User: The target is an SH3b domain-containing protein from Solimonas.

Target sequence: MKRILWAAVLAGLVLPAQARLPVMIVAPPVVAPPPALMPGPAKTRQATVLRARPQHQSTVEGPVPAGAGLKLQVRQSNRDGAWWYTEYQHYSGWVQESALSQ

Starting binder: MFDGVRPYMNDEEWAAFMAEARALRARLLKRIPPGASPEERRRLEQDIDEENQDEMIERALKQMREKRRAA

This is the structural model for those sequences.
Amino acid sequence: MKRILWAAVLAGLVLPAQARLPVMIVAPPVVAPPPALMPGPAKTRQATVLRARPQHQSTVEGPVPAGAGLKLQVRQSNRDGAWWYTEYQHYSGWVQESALSQ
Amino acid sequence: MFDGVRPYMNDEEWAAFMAEARALRARLLKRIPPGASPEERRRLEQDIDEENQDEMIERALKQMREKRRAA
């Protein structure tokens, strides 16, 4: 990655026009987006809820405490963000990806 | 768009699912007024794609639940 970053910063995304991008000599640091989560085990970072639909205003199916273990099944991304379909206790629904860690 | 449900389907199920998704999208696109501006058309297509995704994912989840129940 460092070797690629060193060369790619000066060439890759810069295919076009280049070099302007990241970096000439004094570009500010670029924060890479974190990797997406994967299907499988995850934990909640804080108390959250499962929702009937992957939307902020959707009906709450039930609460999930902080630190709860969840099995992430299906990811869906939309204008409200990234969501995971999962189950907790006797209910199922969509949890925001931002509330999770692996 | 539908990568999250792919692992829960065999090849035949996936082909049928994608055919349904394409058919639904075609029906939803008919809602766009013929006189829509290019900008309005793009916005409406985005809304249609989200509606298509929401509906098709719900169908996939129902199918997954039915398979569990039958097993």

All structures and binding changes here are computed predictions, not measurements.

Is the interaction with the target likely to be reinforced by Leu61→Trp in the binder?

Reply: No, it is likely to be badly undermined. Leu61, on the binder's second helix, rests against the target's Val74, Tyr85 and Trp94, a hydrophobic patch on its strands. With tryptophan, no reliable binding arrangement emerges, perhaps because the double ring is too bulky. The starting design remains the template.

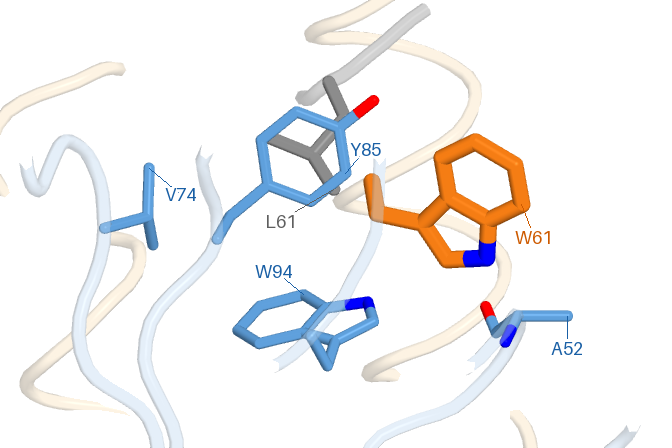
Leu61→Trp by the target's Val74, Tyr85 and Trp94, with the old side chain gray, the new one orange and target residues blue. These views use one predicted model apiece and draw its polar contacts as dashes; the description keeps to bonds found in a majority of the models.

User: Assess whether Met64→Ile damages binding.

Reply: It does; predicted binding suffers. Met64, on the same helix, lies against the target's Val74, which the shorter, branched isoleucine only grazes. The binder's Arg68 gains a hydrogen bond to the target's Gln73, apparently too little compensation.

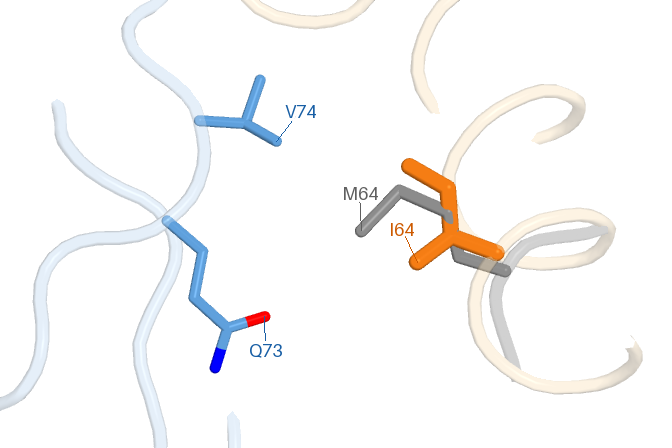
Met64→Ile beside the target's Gln73 and Val74.

User: Does Arg68→Leu undermine what the template already does well?

Reply: Yes, severely, in the prediction. Arg68, near the helix's end, forms a salt bridge with the target's Glu87, while uncharged leucine finds no lasting partner. The binder's Gln53 also loses its hydrogen bond to the backbone of the target's Ser77.

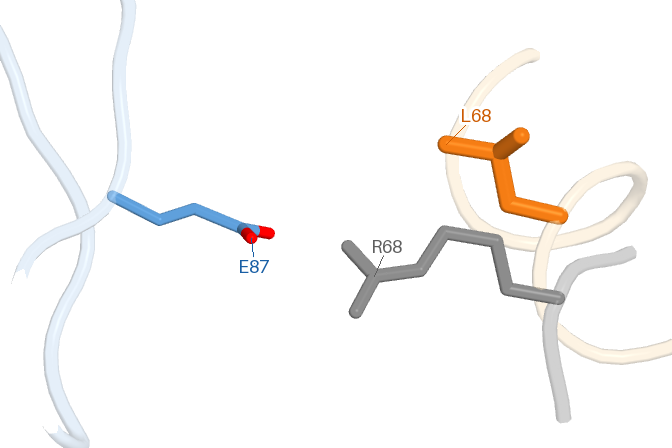
Arg68→Leu near the target's Glu87.

User: Would Tyr8→Gln hurt how this binder sticks?

Reply: Yes, it's predicted to hurt a lot. Tyr8, in the binder's N-terminal loop, covers the target's Gln73 and Val74 and hydrogen-bonds to the Gln73 backbone. The mutant has no dependable docking position. Glutamine can also hydrogen-bond, so the missing ring may be what matters.

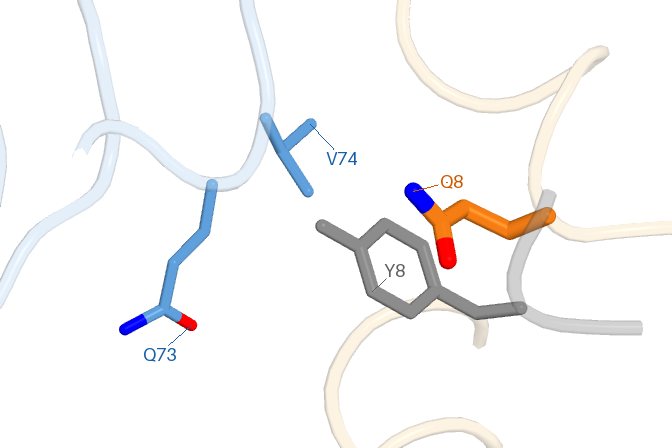
Tyr8→Gln beside the target's Gln73 and Val74.

User: Is Glu50→Gln likely to reinforce the interaction?

Reply: No, it likely leaves it about as is. On the second helix, Glu50 gives up a salt bridge to the target's loop residue Arg79, and glutamine leans on neighboring Asn78 instead. That charge seems dispensable, but the template keeps glutamate.

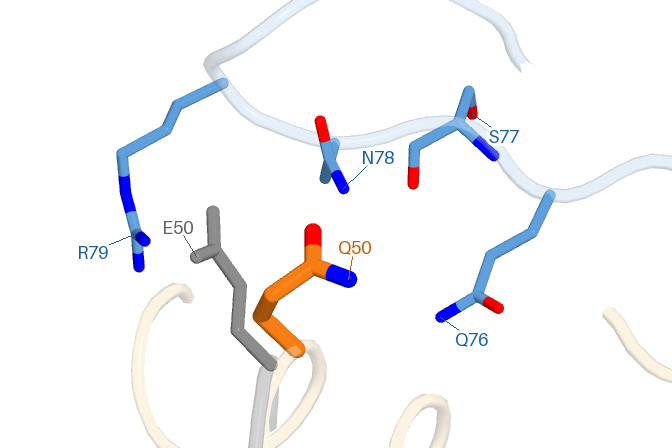
Glu50→Gln near the target's Asn78 and Arg79.

User: Assess whether Tyr8→Glu damages binding.

Reply: It does; predicted binding suffers heavily, and the binder's placement becomes uncertain. Like glutamine, glutamate lacks the ring that covers the target's Gln73 and Val74, and its charge probably suits the nonpolar valine poorly.

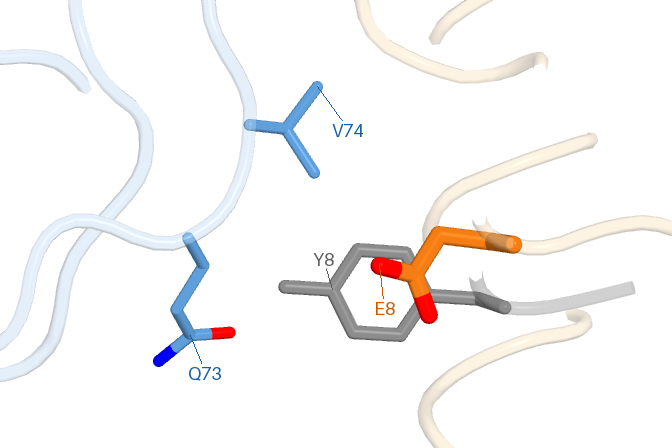
Tyr8→Glu beside the target's Gln73 and Val74.

User: Does Leu61→Phe undermine the template?

Reply: Yes, it is predicted to undermine it badly, leaving no convincing complex. Phenylalanine is hydrophobic too, but its flat, rigid ring may not settle among the target's Val74, Tyr85 and Trp94 as leucine does.

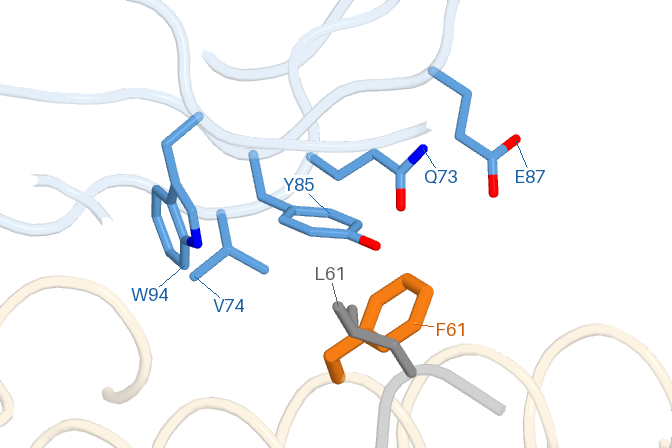
Leu61→Phe by the target's Val74, Tyr85 and Trp94.

User: Would Glu58→Gln hurt how the binder sticks?

Reply: No, it should help, according to the prediction. Glu58, midway along the second helix, has no steady partner, whereas glutamine lies against the target's loop residue Arg53 and the binder shifts position. Charge alone would favor glutamate near arginine, so the gain may come from the altered fit. This mutant becomes the template.

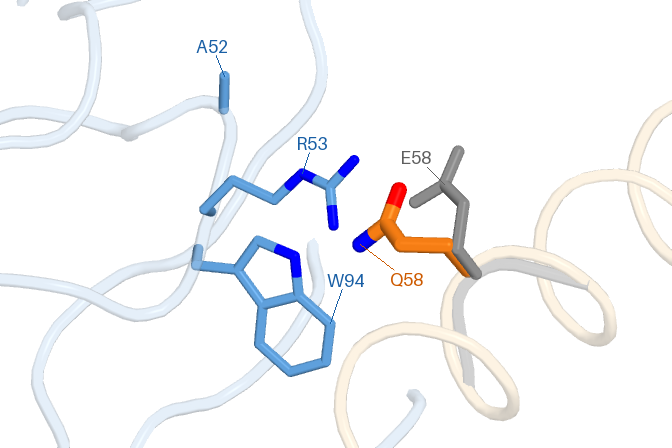
Glu58→Gln near the target's Arg53 and Trp94.

User: Is the interaction likely to be reinforced by Glu50→Lys/Gln53→His?

Reply: No, it is likely to be greatly weakened, with no trustworthy placement. In the template, Glu50 touches the target's Asn78 and pairs with Arg79, while Gln53, a helical turn away, rests on the target's Gln76 and bonds to the Ser77 backbone. Lysine may repel Arg79 and histidine may miss that bond, but their effects can't be separated.

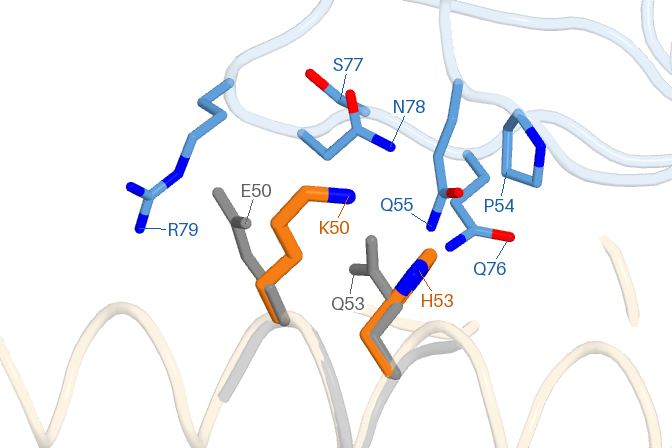
Glu50→Lys/Gln53→His laid onto the template's pose, by the target's Gln76, Ser77, Asn78 and Arg79.

User: Assess whether Gln53→Arg/Met64→Ile damages binding.

Reply: It does; predicted binding falls sharply. Arg53 on the binder keeps the bond to the target's Ser77 backbone but no longer rests on Gln76, and Ile64 loses hold of the target's Val74. The binder shifts, and its Asp47 and Glu50 both lose their salt bridges to the target's Arg79. Met64→Ile was already unfavorable alone on the earlier template, so arginine's share is unclear.

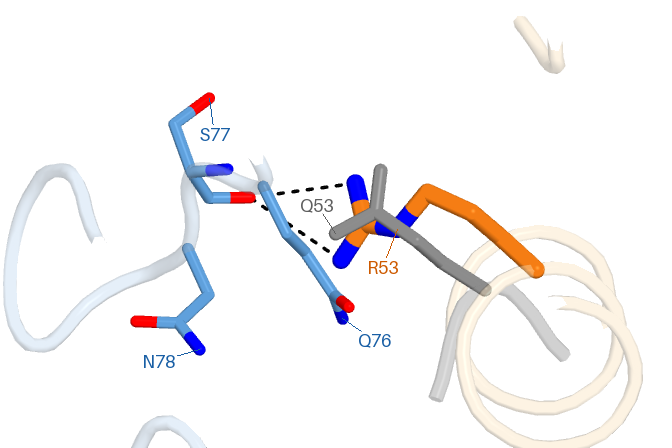
Gln53→Arg by the target's Gln76, Ser77 and Asn78.

User: Does Asp47→Ala/Asp54→Asn undermine the template?

Reply: Yes, it is predicted to. Both sit on the second helix. Alanine forfeits Asp47's salt bridge with the target's Arg79, while Asn54 hydrogen-bonds to the target's Gln76, which Asp54 only brushes in this template. The binder also moves, taking its Gln58 off the target's Arg53. The losses seem to outweigh the new bond, though neither substitution is tested alone.

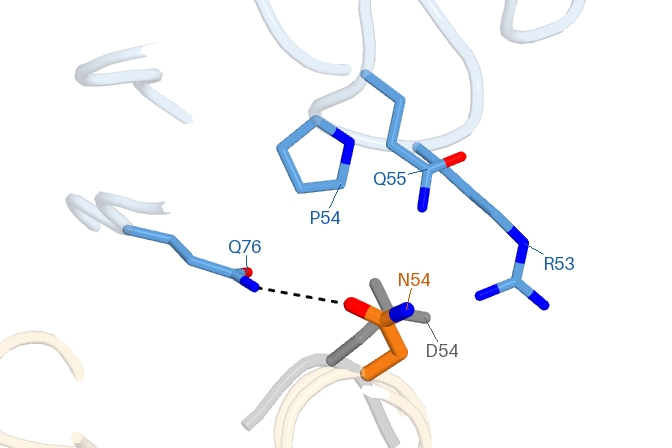
Asp54→Asn near the target's Arg53, Gln55 and Gln76.

User: Would Glu50→Tyr/Arg68→Lys hurt how the binder sticks?

Reply: No, it's actually expected to help. Tyrosine trades Glu50's salt bridge for close contact with the target's Arg79 and still meets Asn78; aromatic rings often lie well against arginine. Lys68 preserves the salt bridge to the target's Glu87, and the binder repositions. Neither substitution can claim the gain alone, and both join the template.

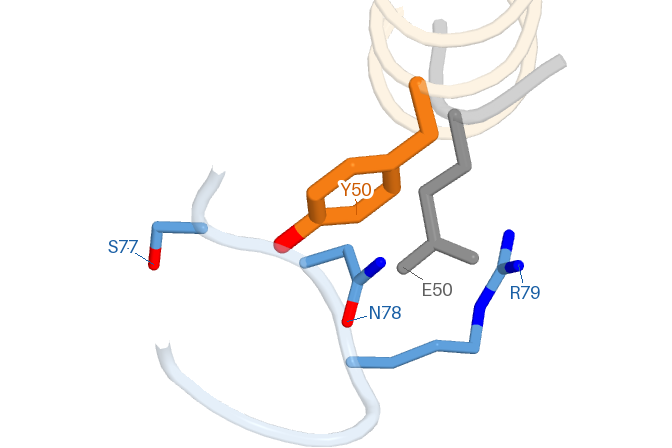
Glu50→Tyr by the target's Ser77, Asn78 and Arg79.

User: Is Gly4→Thr likely to reinforce the interaction?

Reply: Yes, it likely does. Gly4, in the N-terminal loop, only skims the target's Gln73 and Val74. Threonine nestles against the target's Pro39, Val74, Arg75 and Trp84 and hydrogen-bonds to the Arg75 backbone, and the binder's Tyr8 regains contact with Val74. With both a methyl and a hydroxyl, threonine seems well matched to this partly polar spot. It is carried forward.

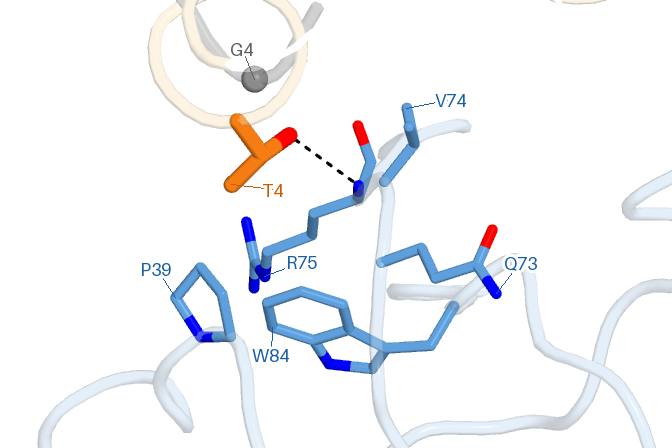
Gly4→Thr among the target's Pro39, Val74, Arg75 and Trp84.

User: Assess whether Leu61→Phe damages binding in this template.

Reply: It does; predicted binding again suffers badly, with no credible docking. Leucine still meets the target's Val74, Tyr85 and Trp94, and the substitutions elsewhere don't appear to make a ring acceptable there.

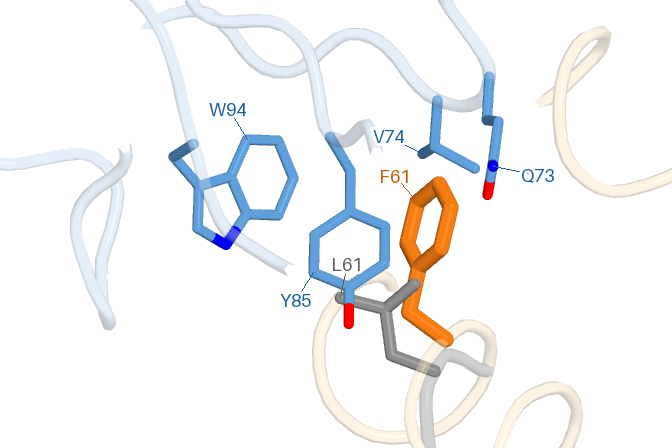
Leu61→Phe laid onto the template's pose, by the target's Val74, Tyr85 and Trp94.

User: Does Leu61→Ala undermine the template?

Reply: Yes, drastically, by prediction, and no reliable arrangement is found. Alanine is probably too short to cover the target's Val74, Tyr85 and Trp94. With both larger and smaller residues faring poorly, the patch seems to need leucine's size and shape.

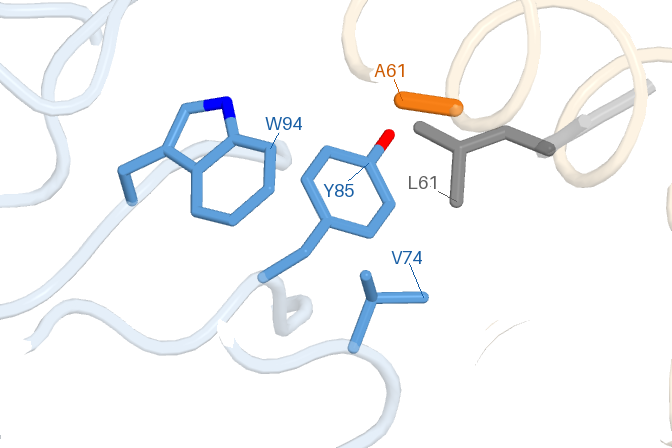
Leu61→Ala by the target's Val74, Tyr85 and Trp94.

User: Would Val5→Trp hurt how the binder sticks?

Reply: Yes, it's predicted to hurt greatly. Val5, in the N-terminal loop, touches the target's Val74; tryptophan does too and also reaches Trp94, but the binder shifts. Its Gln53 swaps packing against the target's Gln76 for a hydrogen bond, and its Asp54 leaves Gln76 for the target's Arg53 and Gln55. The contacts don't clearly explain so large a drop, though the bulky ring may displace a better fit.

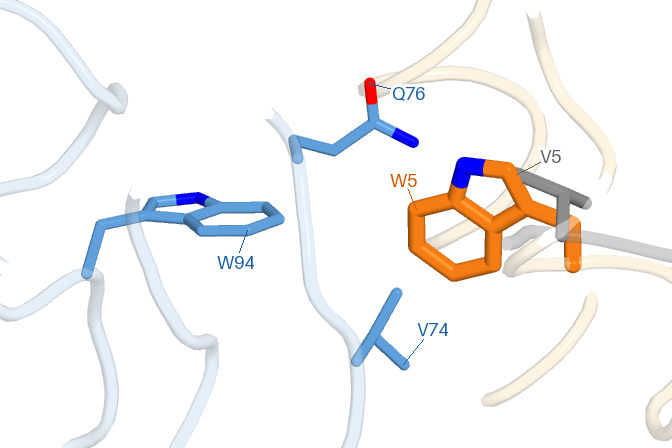
Val5→Trp, with the old binder laid onto the new pose, by the target's Val74, Gln76 and Trp94.

User: Is the interaction likely to be reinforced by Arg65→Lys?

Reply: No, it likely stays much the same. Arg65, late in the second helix, has only glancing contact with the target's Tyr85 in this template. Lysine hydrogen-bonds to it without a clear benefit, so arginine stays.

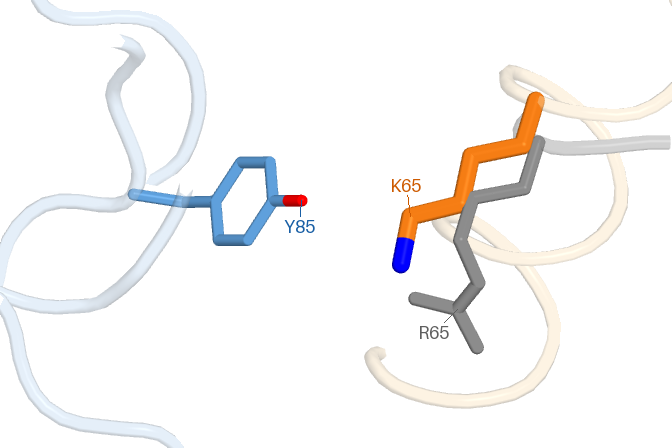
Arg65→Lys beside the target's Tyr85.

User: Assess whether Gln53→Arg/Ile57→Met damages binding.

Reply: It does; predicted binding suffers severely, and the binder has no well-defined placement. In the template, Gln53 holds the target's Gln76 and Ser77 backbone, and Ile57, a turn along, fits against the target's Val74, Gln76 and Trp94. Arginine may be unwelcome near the target's Arg79, or flexible methionine may fit less snugly; the pair can't tell us which.

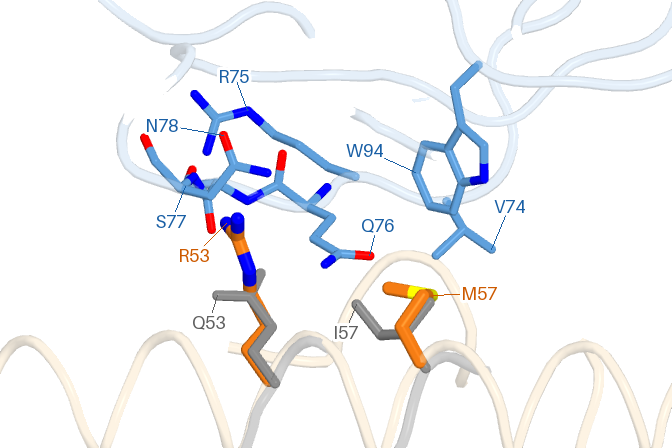
Gln53→Arg/Ile57→Met laid onto the template's pose, by the target's Val74, Gln76, Ser77 and Trp94.

User: Which design comes out best, and what does this target want?

Reply: The best carries Gly4→Thr/Glu50→Tyr/Glu58→Gln/Arg68→Lys. It is predicted to bind far better than the starting design, with a confidently modelled interface.

Final binder: MFDTVRPYMNDEEWAAFMAEARALRARLLKRIPPGASPEERRRLEQDIDYENQDEMIQRALKQMREKKRAA

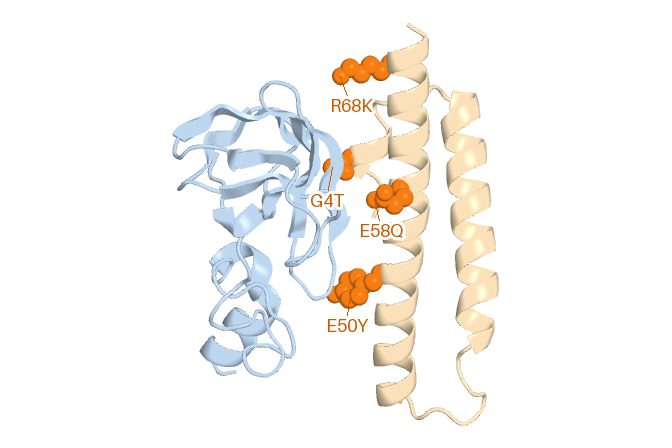
The whole final complex, with the target pale blue, the binder pale orange and side chains that differ from the start as orange spheres.

The predictions favor closely fitted hydrophobic cover of the target's Val74, Tyr85 and Trp94, centered on the binder's Leu61 with Ile57 alongside, and methionine over isoleucine at 64. In the binder's loop, they favor threonine at 4 to reach the target's Arg75 backbone, and compact valine at 5 and aromatic tyrosine at 8 against Val74.

Around that core, they favor a positive residue at 68 for the target's Glu87, Asp47 and Tyr50 facing its Arg79, Gln53 and Asp54 by its Gln76, and neutral Gln58 against its Arg53. The support for the binder's 47, 53, 54 and 57, and for tyrosine at 50, comes only from paired substitutions. Position 65 accepts arginine or lysine.

They disfavor rings or alanine at 61, tryptophan at 5, glutamine or glutamate at 8, leucine at 68, and the tested pairs that put a positive charge at 50 or 53.